A binder at this site has to cover exposed methionine, leucine and aromatic side chains while also accommodating the charged residues and backbone polar groups that lie among them. The target is a LysM peptidoglycan-binding domain-containing protein from Oscillatoriales, and the binder is a nanobody (VHH). However reasonable they look, all structures and binding outcomes here are computed predictions, not measurements.

Target sequence: MTQTYIVKKGETLADIAEMFYGTRNWKPIYDANRNVIGPNPNAIVPDRQLLIPDLYTVQTGDTLARIAKSYYGNPYDWPRIYKANRDLIGNDPKKIIPGQLLVIPG

Starting nanobody: QVQLQESGGGLVQAGGSLRLSCAASGSSISDLVVGWYRQAPGKQREFVAISKGDRTLYAGSVKGRFTISRDNAKNTVYLQMNSLEPEDTAVYYCNVREGGFGYWGQGTQVTVSA

Here is the predicted structure of the unmutated complex.
């Protein structure tokens, strides 16, 4: 479920990502809010409302394709999830681990 | 691996208060992102409150009524829920995040009657 968040004074996208995701993986937040933030990800403004992409906890037996089918209705959209979580998952998109928190791009 | 156990749920009348507890074991939560989520019947799980260090975030629907806190010495997270409304009825889940992994408790039922 995509959440909304009102930017507080002095926050960066990385700070917001750390609160919601436990990592500084800010790029999915920026991509979901490009129209509001503009071309500079450092130009976020207090009191602006941002969409925060959802987190999914990997379950036993999951694949990125199954997760993509569940969220997008299309298992072939799995590369969107992989790209958003590349640093966590690593070089092999088949190597997701139960308990991993994956950001689900909107 | 972090293990979480929630307690403190129950039946309460509207306007009442409850305090939920989430005891963590297996790893210290002092530097971790911790949070409370809830899921009402037929609805998706929703964010309630998140804490890391001195920072806290609340869902708009609970702001001013709910307070997340922690006792690092007891490795425990709390949710103080005041001015409860029937719309707060849900299973409440504790969550801890470490290294890109999320750990969930089994949940505790909160029921608010009119």
């Amino acid at each position: 479920m995509t959440q909304t968040y009102i930017v507080k004074k002095g926050e960066t996208l990385a700070d917001i990502a750390e609160m919601f995701y436990g990592t500084r993986n800010w790029k999915p937040i920026y991509d979901a809010n490009r129209n509001v933030i503009g071309p500079n990800p450092n130009a976020i403004v207090p009191d602006r409302q941002l969409l925060i992409p959802d987190l999914y906890t990997v379950q036993t037996g999951d694949t990125l394709a199954r997760i993509a089918k569940s969220y997008y209705g299309n298992p072939y959209d799995w590369p969107r999830i992989y790209k958003a979580n590349r640093d966590l998952i690593g070089n092999d998109p088949k190597k997701i681990i139960p308990g991993q928190l994956l950001v689900i791009p909107g | 691996q972090v293990q979480l156990q929630e307690s403190g749920g129950g039946l309460v009348q509207a306007g009442g208060s409850l305090r939920l507890s989430c005891a963590a074991s297996g790893s210290s939560i002092s530097d971790l992102v911790v949070g409370w989520y809830r899921q009402a019947p037929g609805k998706q799980r929703e964010f309630v409150a998140i804490s890391k260090g001195d920072r806290t975030l609340y869902a708009g629907s609970v702001k001013g009524r709910f307070t997340i806190s922690r006792d690092n010495a007891k490795n425990t997270v709390y949710l103080q829920m005041n001015s409860l409304e029937p719309e707060d009825t849900a299973v409440y889940y504790c969550n801890v995040r470490e290294g890109g992994f999320g750990y969930w408790g089994q949940g505790t039922q909160v029921t608010v009657s009119a």

Numbering is sequential along each chain and follows no antibody scheme. At the start, the nanobody's F47, I50 and L57 gather around a patch formed by target M19 and F20, on a helix, and Y5, on a strand. Beside them, binder K52 and R55 form salt bridges with target E18 and E11. CDR3 pairs its backbone with the target strand running from G99 to L101, and framework W104 hydrogen-bonds to target T57. Each mutant is made from, and compared with, the best design so far, called the working design.

V33G+R55Q+L57D underperforms the starting design in silico and is dropped. The mutant cannot be placed reliably, so only the old contacts offer clues. V33 in CDR1 merely grazes the target, but glutamine at 55 removes the charge that pairs with target E11, and aspartate at 57 would put a carboxylate against target Y5, M19 and F20. Any of the three could contribute.

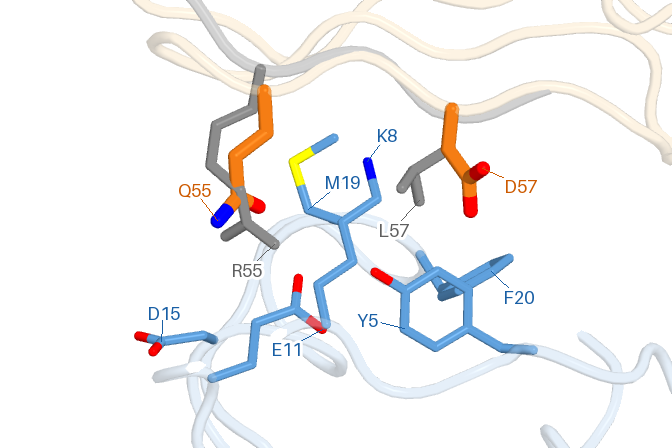
L57D and R55Q are overlaid on the earlier pose near target Y5, E11, M19 and F20, with old side chains gray, new ones orange and target residues blue. The close-ups each come from a single predicted structure, whose polar contacts are dashed; the discussion ignores those that don't recur across predictions.

S51V+L57I, both in CDR2, is predicted to be strongly advantageous and becomes the working design. Position 51 only brushes target M19 before and after, and isoleucine covers the same target Y5, M19 and F20 as leucine. Elsewhere, binder R55 gains packing and a hydrogen bond to the backbone at target D15, and binder R97 reaches target G22. The two β-branched residues may settle CDR2 into a better fit, though their shares cannot be separated.

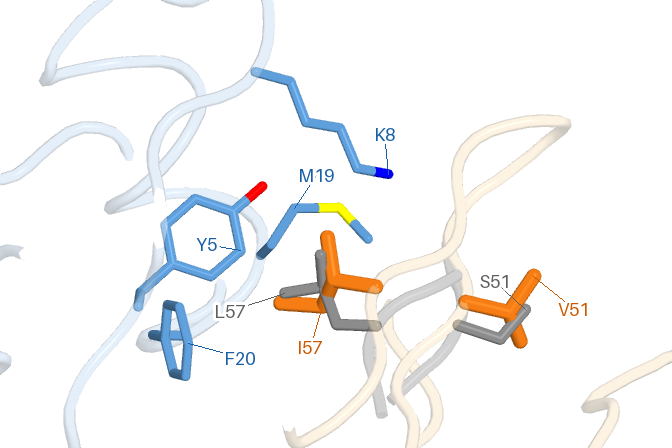
L57I and S51V appear with target Y5, K8, M19 and F20.

I57N+G100N underperforms by a wide margin in silico. In CDR3, N100 keeps the backbone hydrogen bond to target L101 and adds contact with target L88. N57 still lies on the hydrophobic patch, where a polar amide is probably costly to bury. The binder also loses contacts from F47 to target F20, T56 to target K8 and R97 to target G22.

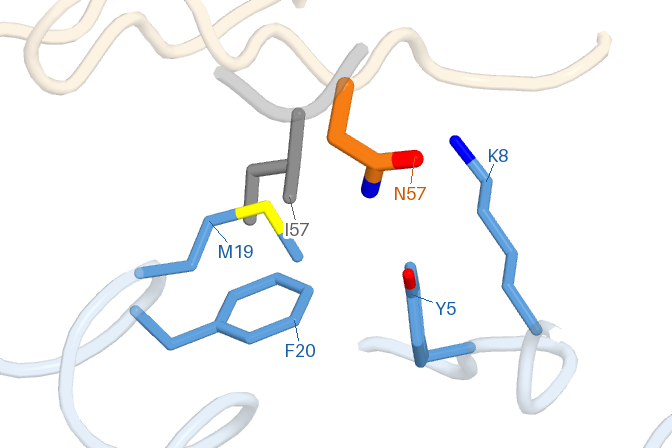
I57N is shown beside target Y5, K8, M19 and F20.

R55S+R97I+F101S is predicted to be severely damaging, and no dependable binding pose emerges. In the working design, R55 and R97 hydrogen-bond to the target backbone at D15 and F20, while F101 lies against target I97, G99 and Q100. Serine lacks the reach of either residue it replaces, and an isoleucine side chain cannot donate a hydrogen bond, so CDR2 and CDR3 plausibly lose their hold together.

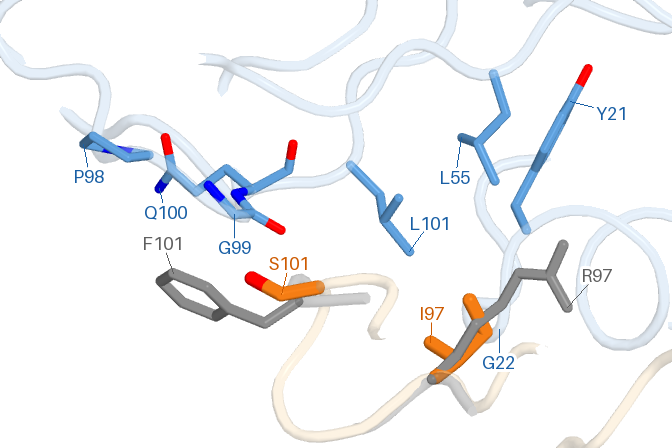
R97I and F101S are laid onto the earlier pose, by target Y21, G22, G99, Q100 and L101.

G102A, in CDR3, underperforms in silico. Alanine preserves the backbone hydrogen bond with target G99 and adds contact with target L101, but binder R97 comes away from target Y21. Even a methyl group may shift the loop, or the backbone here may prefer a shape that glycine adopts more easily.

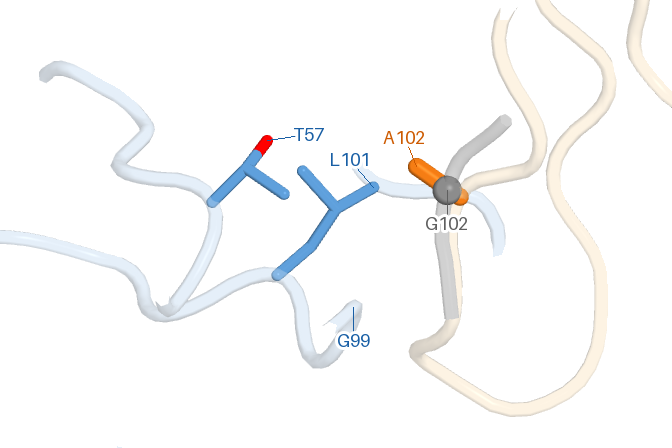
G102A is drawn with target T57, G99 and L101.

For V51S+I57N, the prediction is heavy damage. The mutations restore the original serine at a position that hardly meets target M19, and put an amide where isoleucine covers target Y5, M19 and F20. The mutant's placement is uncertain, but weaker hydrophobic packing is a reasonable explanation.

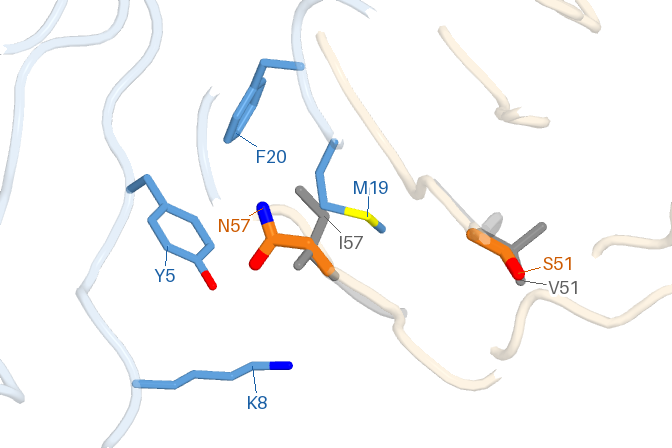
I57N and V51S are superimposed on the earlier pose, with target Y5, K8, M19 and F20.

R55Y is predicted to be tolerated, with no clear gain, so the working design keeps arginine. Arginine hydrogen-bonds to the backbone of target D15, whereas tyrosine hydrogen-bonds to and rests against target E11. Both touch target M19, and the mutant loses the contact between binder R97 and target Y21. This CDR2 position seems to accept different long side chains with polar tips.

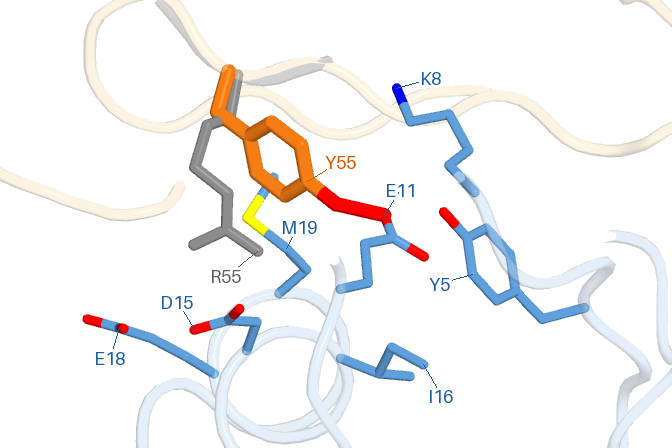
R55Y is shown among target E11, D15, E18 and M19.

I50H+I57Q+G102A greatly underperforms in silico and yields no trustworthy pose. Both isoleucines normally press against target M19 and F20, so histidine and glutamine would make a greasy contact much more polar. G102A is already unfavorable alone, and the CDR2 mutations probably add to that cost.

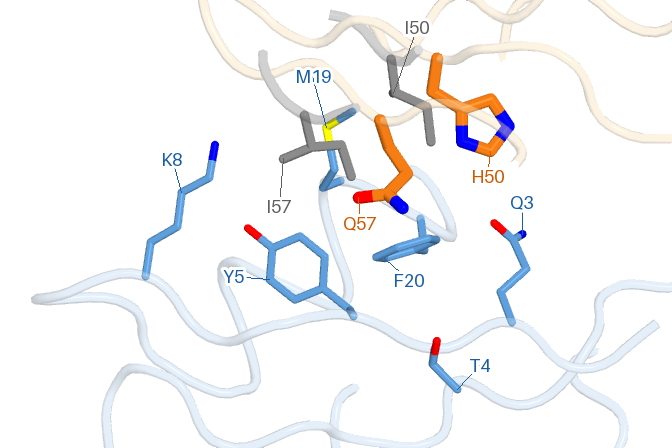
I57Q and I50H appear near target Q3, Y5, M19 and F20.

V51S+I57N+G99K is predicted to be very damaging. Binder G99 barely reaches target L88, while its replacement K99 makes a backbone hydrogen bond with target G22. N57 bonds to the backbone of target T4 but leaves target M19, as does binder I50, and S51 has no stable contact. The links from binder F47 to target F20 and T56 to target K8 also disappear. The new hydrogen bonds apparently cannot repay these losses.

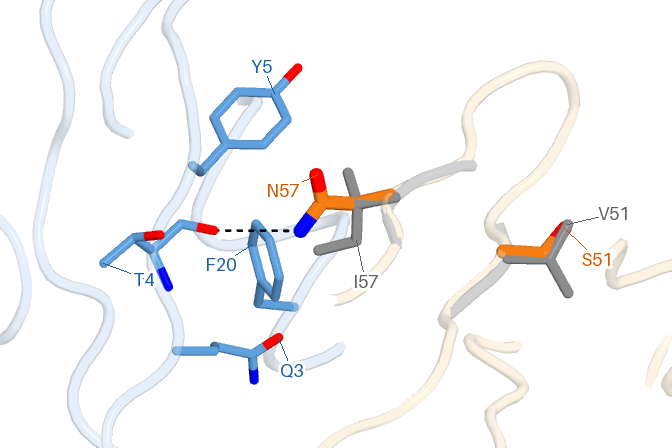
I57N and V51S are shown by target Q3, T4, Y5 and F20, with the old binder laid onto the new pose.

V33R outperforms the working design in silico and is carried forward. Valine at this CDR1 position only skims target E18, M19 and G22. Arginine extends far enough to lie against target M19 and G22 and hydrogen-bond to the backbone of M19 and F20. Carbonyls near the end of a helix often lack partners, which may be why a positively charged donor suits this spot. Binder R97 meanwhile trades its contact with target G22 for a salt bridge with target D54.

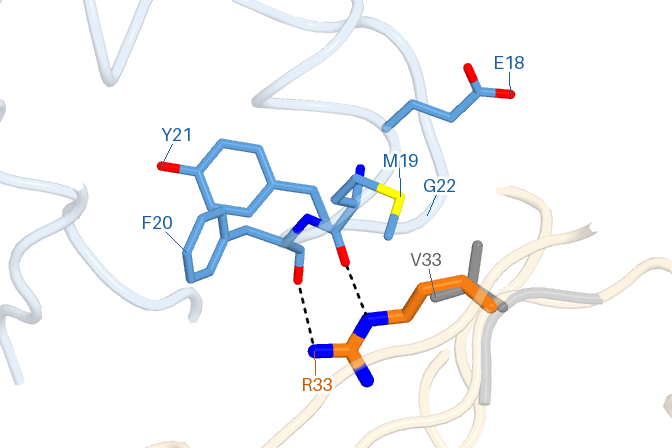
V33R is drawn beside target E18, M19, F20, Y21 and G22.

T56N+R97Y+G100V is predicted to be advantageous, and all three mutations enter the working design. Position 56 retains its backbone hydrogen bond to target K8. Y97 gives up arginine's bonds to target D54 and the F20 backbone, but covers target L55 as well as Y21 and L101. V100 keeps the backbone pairing with target L101 and adds packing against target L88. Greater hydrophobic coverage by CDR3 is a likely explanation, although no mutation is isolated and binder F101 loses touch with target I97.

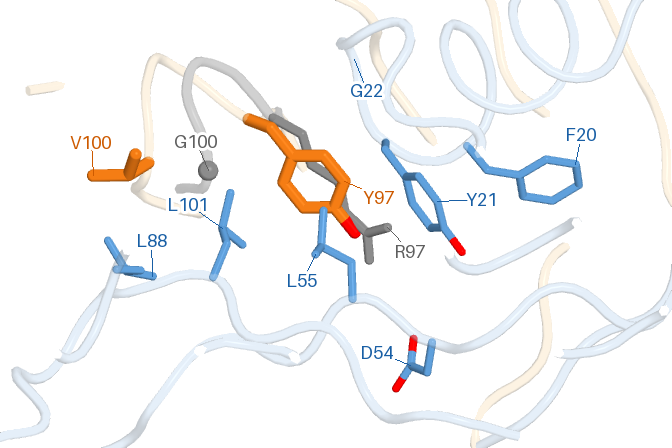
R97Y and G100V appear with target Y21, D54, L55, L88 and L101.

I57L+V100Y underperforms in silico. Leucine meets the same target Y5, M19 and F20 as isoleucine, and tyrosine retains valine's contacts with target L88 and L101, so the contacts do not explain the decline. Both mutations remove β-branching, which could matter for local shape.

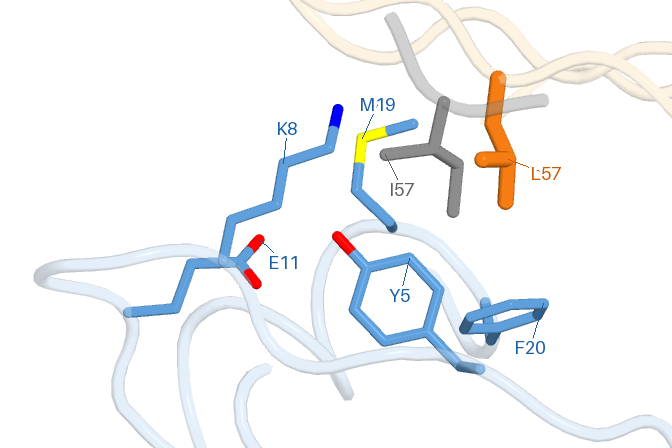
I57L is shown next to target Y5, K8, E11, M19 and F20.

N56R is predicted to be tolerated but about neutral, and asparagine stays. The backbone hydrogen bond to target K8 gives way to glancing contact with target K8 and M19. This suggests that neither that bond nor the side chain at this CDR2 position is decisive.

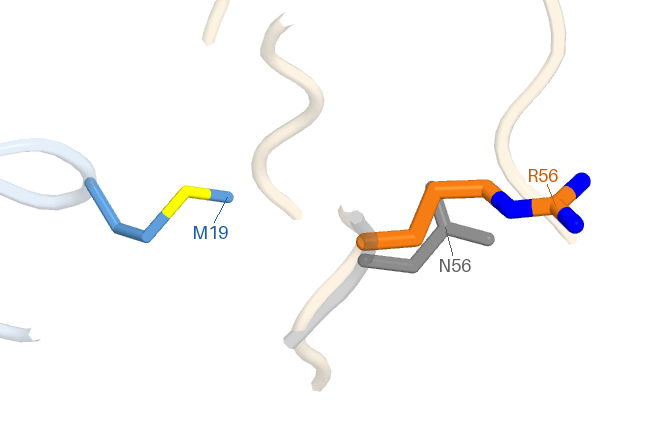
N56R is drawn with target M19.

On its own, I57N is predicted to be highly damaging. Asparagine still sits against target Y5, M19 and F20, yet binder F47 loses target F20, and binder R33 loses both its bond to the target M19 backbone and its contact with target G22. A new contact between binder R55 and target D15 does not compensate. Burying an amide here seems to unsettle the neighboring interface, and could account for much of the damage in the earlier mutants containing I57N.

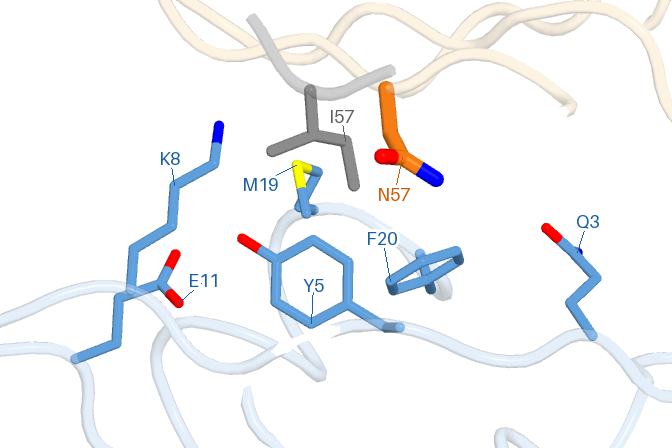
I57N appears among target Q3, Y5, K8, M19 and F20.

In silico, I50M+V100W underperforms badly. M50 still touches target M19 and F20, and W100 keeps the contacts with target L88 and L101. However, binder R33 loses its bond to the target M19 backbone and F47 parts from target F20. The longer methionine or the bulky tryptophan may push the binder out of position, and this pair cannot show which.

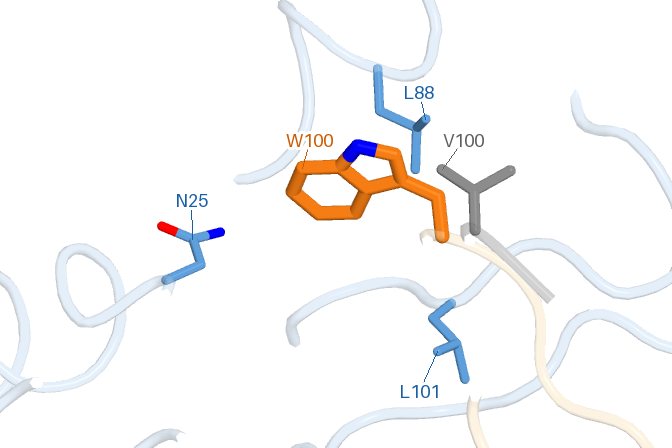
V100W is shown with target N25, L88 and L101.

G99Y+G102L, which replaces two CDR3 glycines, is predicted to be severely damaging. Neither new residue holds a lasting contact, whereas binder G99 grazes target L101 and G102 bonds to the target G99 backbone. Binder V100 also loses target L88 and its backbone bond to L101, and the salt bridge from binder R55 to target E11 breaks. With both strand hydrogen bonds gone, the bulkier loop appears unable to lie along the target.

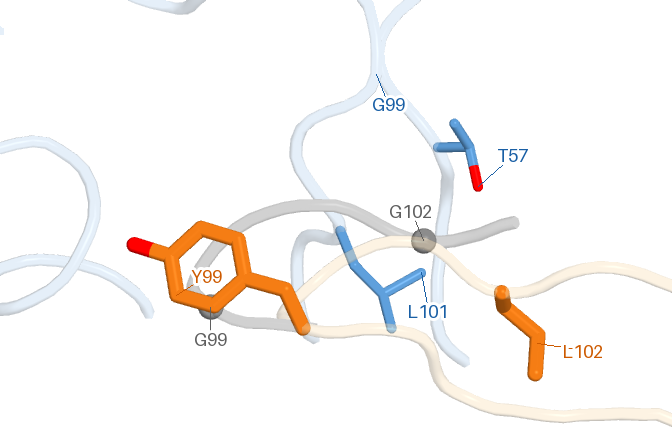
G102L and G99Y are drawn near target T57, G99 and L101.

G102A, now made in the design carrying R33, Y97 and V100, greatly underperforms in silico. The backbone bond to target G99 survives, alanine adds contacts with target T57 and L101, and binder F101 regains target I97. These contacts do not account for the loss. Crowding or backbone strain would fit the poor results of both alanine and leucine at this position.

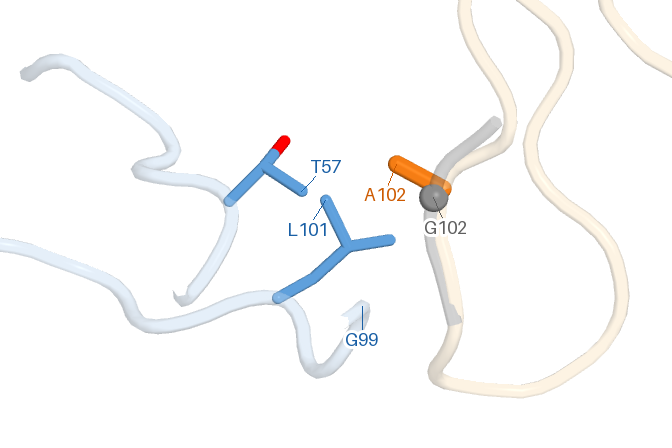
G102A appears beside target T57, G99 and L101.

Y97D is predicted to be strongly damaging. Tyrosine spans target Y21, L55 and L101, but aspartate reaches only L101, and binder R33 loses its hydrogen bond to the target F20 backbone. The short carboxylate probably leaves this hydrophobic surface poorly covered while paying a price for shedding water.

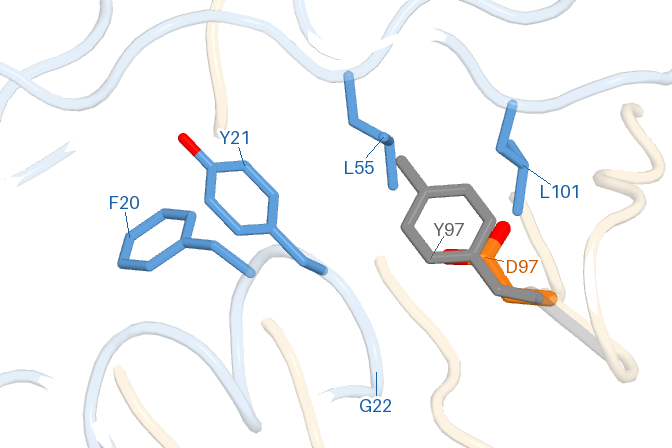
Y97D is shown with target F20, Y21, L55 and L101.

The best design overall is V33R+S51V+T56N+L57I+R97Y+G100V. It far outperforms the starting nanobody in silico, and its interface is predicted with confidence.

Final sequence: QVQLQESGGGLVQAGGSLRLSCAASGSSISDLRVGWYRQAPGKQREFVAIVKGDRNIYAGSVKGRFTISRDNAKNTVYLQMNSLEPEDTAVYYCNVYEGVFGYWGQGTQVTVSA

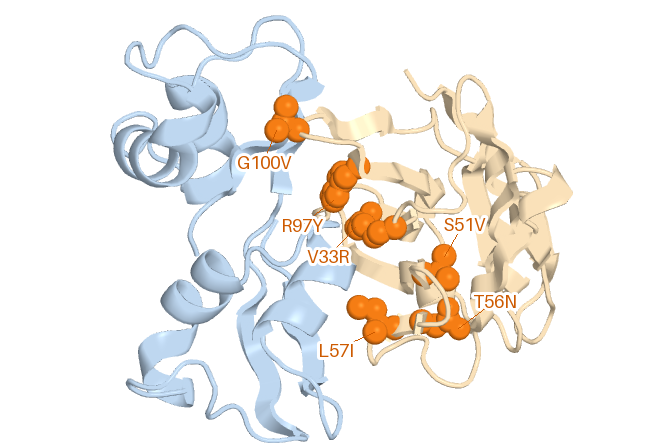
The whole final complex has the target in pale blue and the binder in pale orange, with side chains that differ from the start as orange spheres.

For this target, the predictions favor close hydrophobic cover of two patches. Target Y5, M19 and F20 are best served by isoleucine at binder position 57, supported by I50 and F47, with V51 having arrived in the same favorable step as I57. Target Y21, L55, L88 and L101 suit an aromatic residue at binder position 97 and a compact hydrophobic one at 100. Glycine is favored at binder position 102, where the CDR3 backbone pairs with the target strand, and binder F101 and W104 supply further packing nearby.

Around these patches, the predictions favor long hydrogen-bond donors: arginine at binder position 33 for the target's helix backbone, and arginine or tyrosine at 55, alongside the retained salt bridge from K52 to target E18. Binder position 56 appears permissive. The binder changes to avoid are polar or charged residues at 57, aspartate at 97 and even a small side chain at 102. Replacing I50 or putting a large aromatic at 100 also looks unfavorable, though that evidence comes only from combined mutations.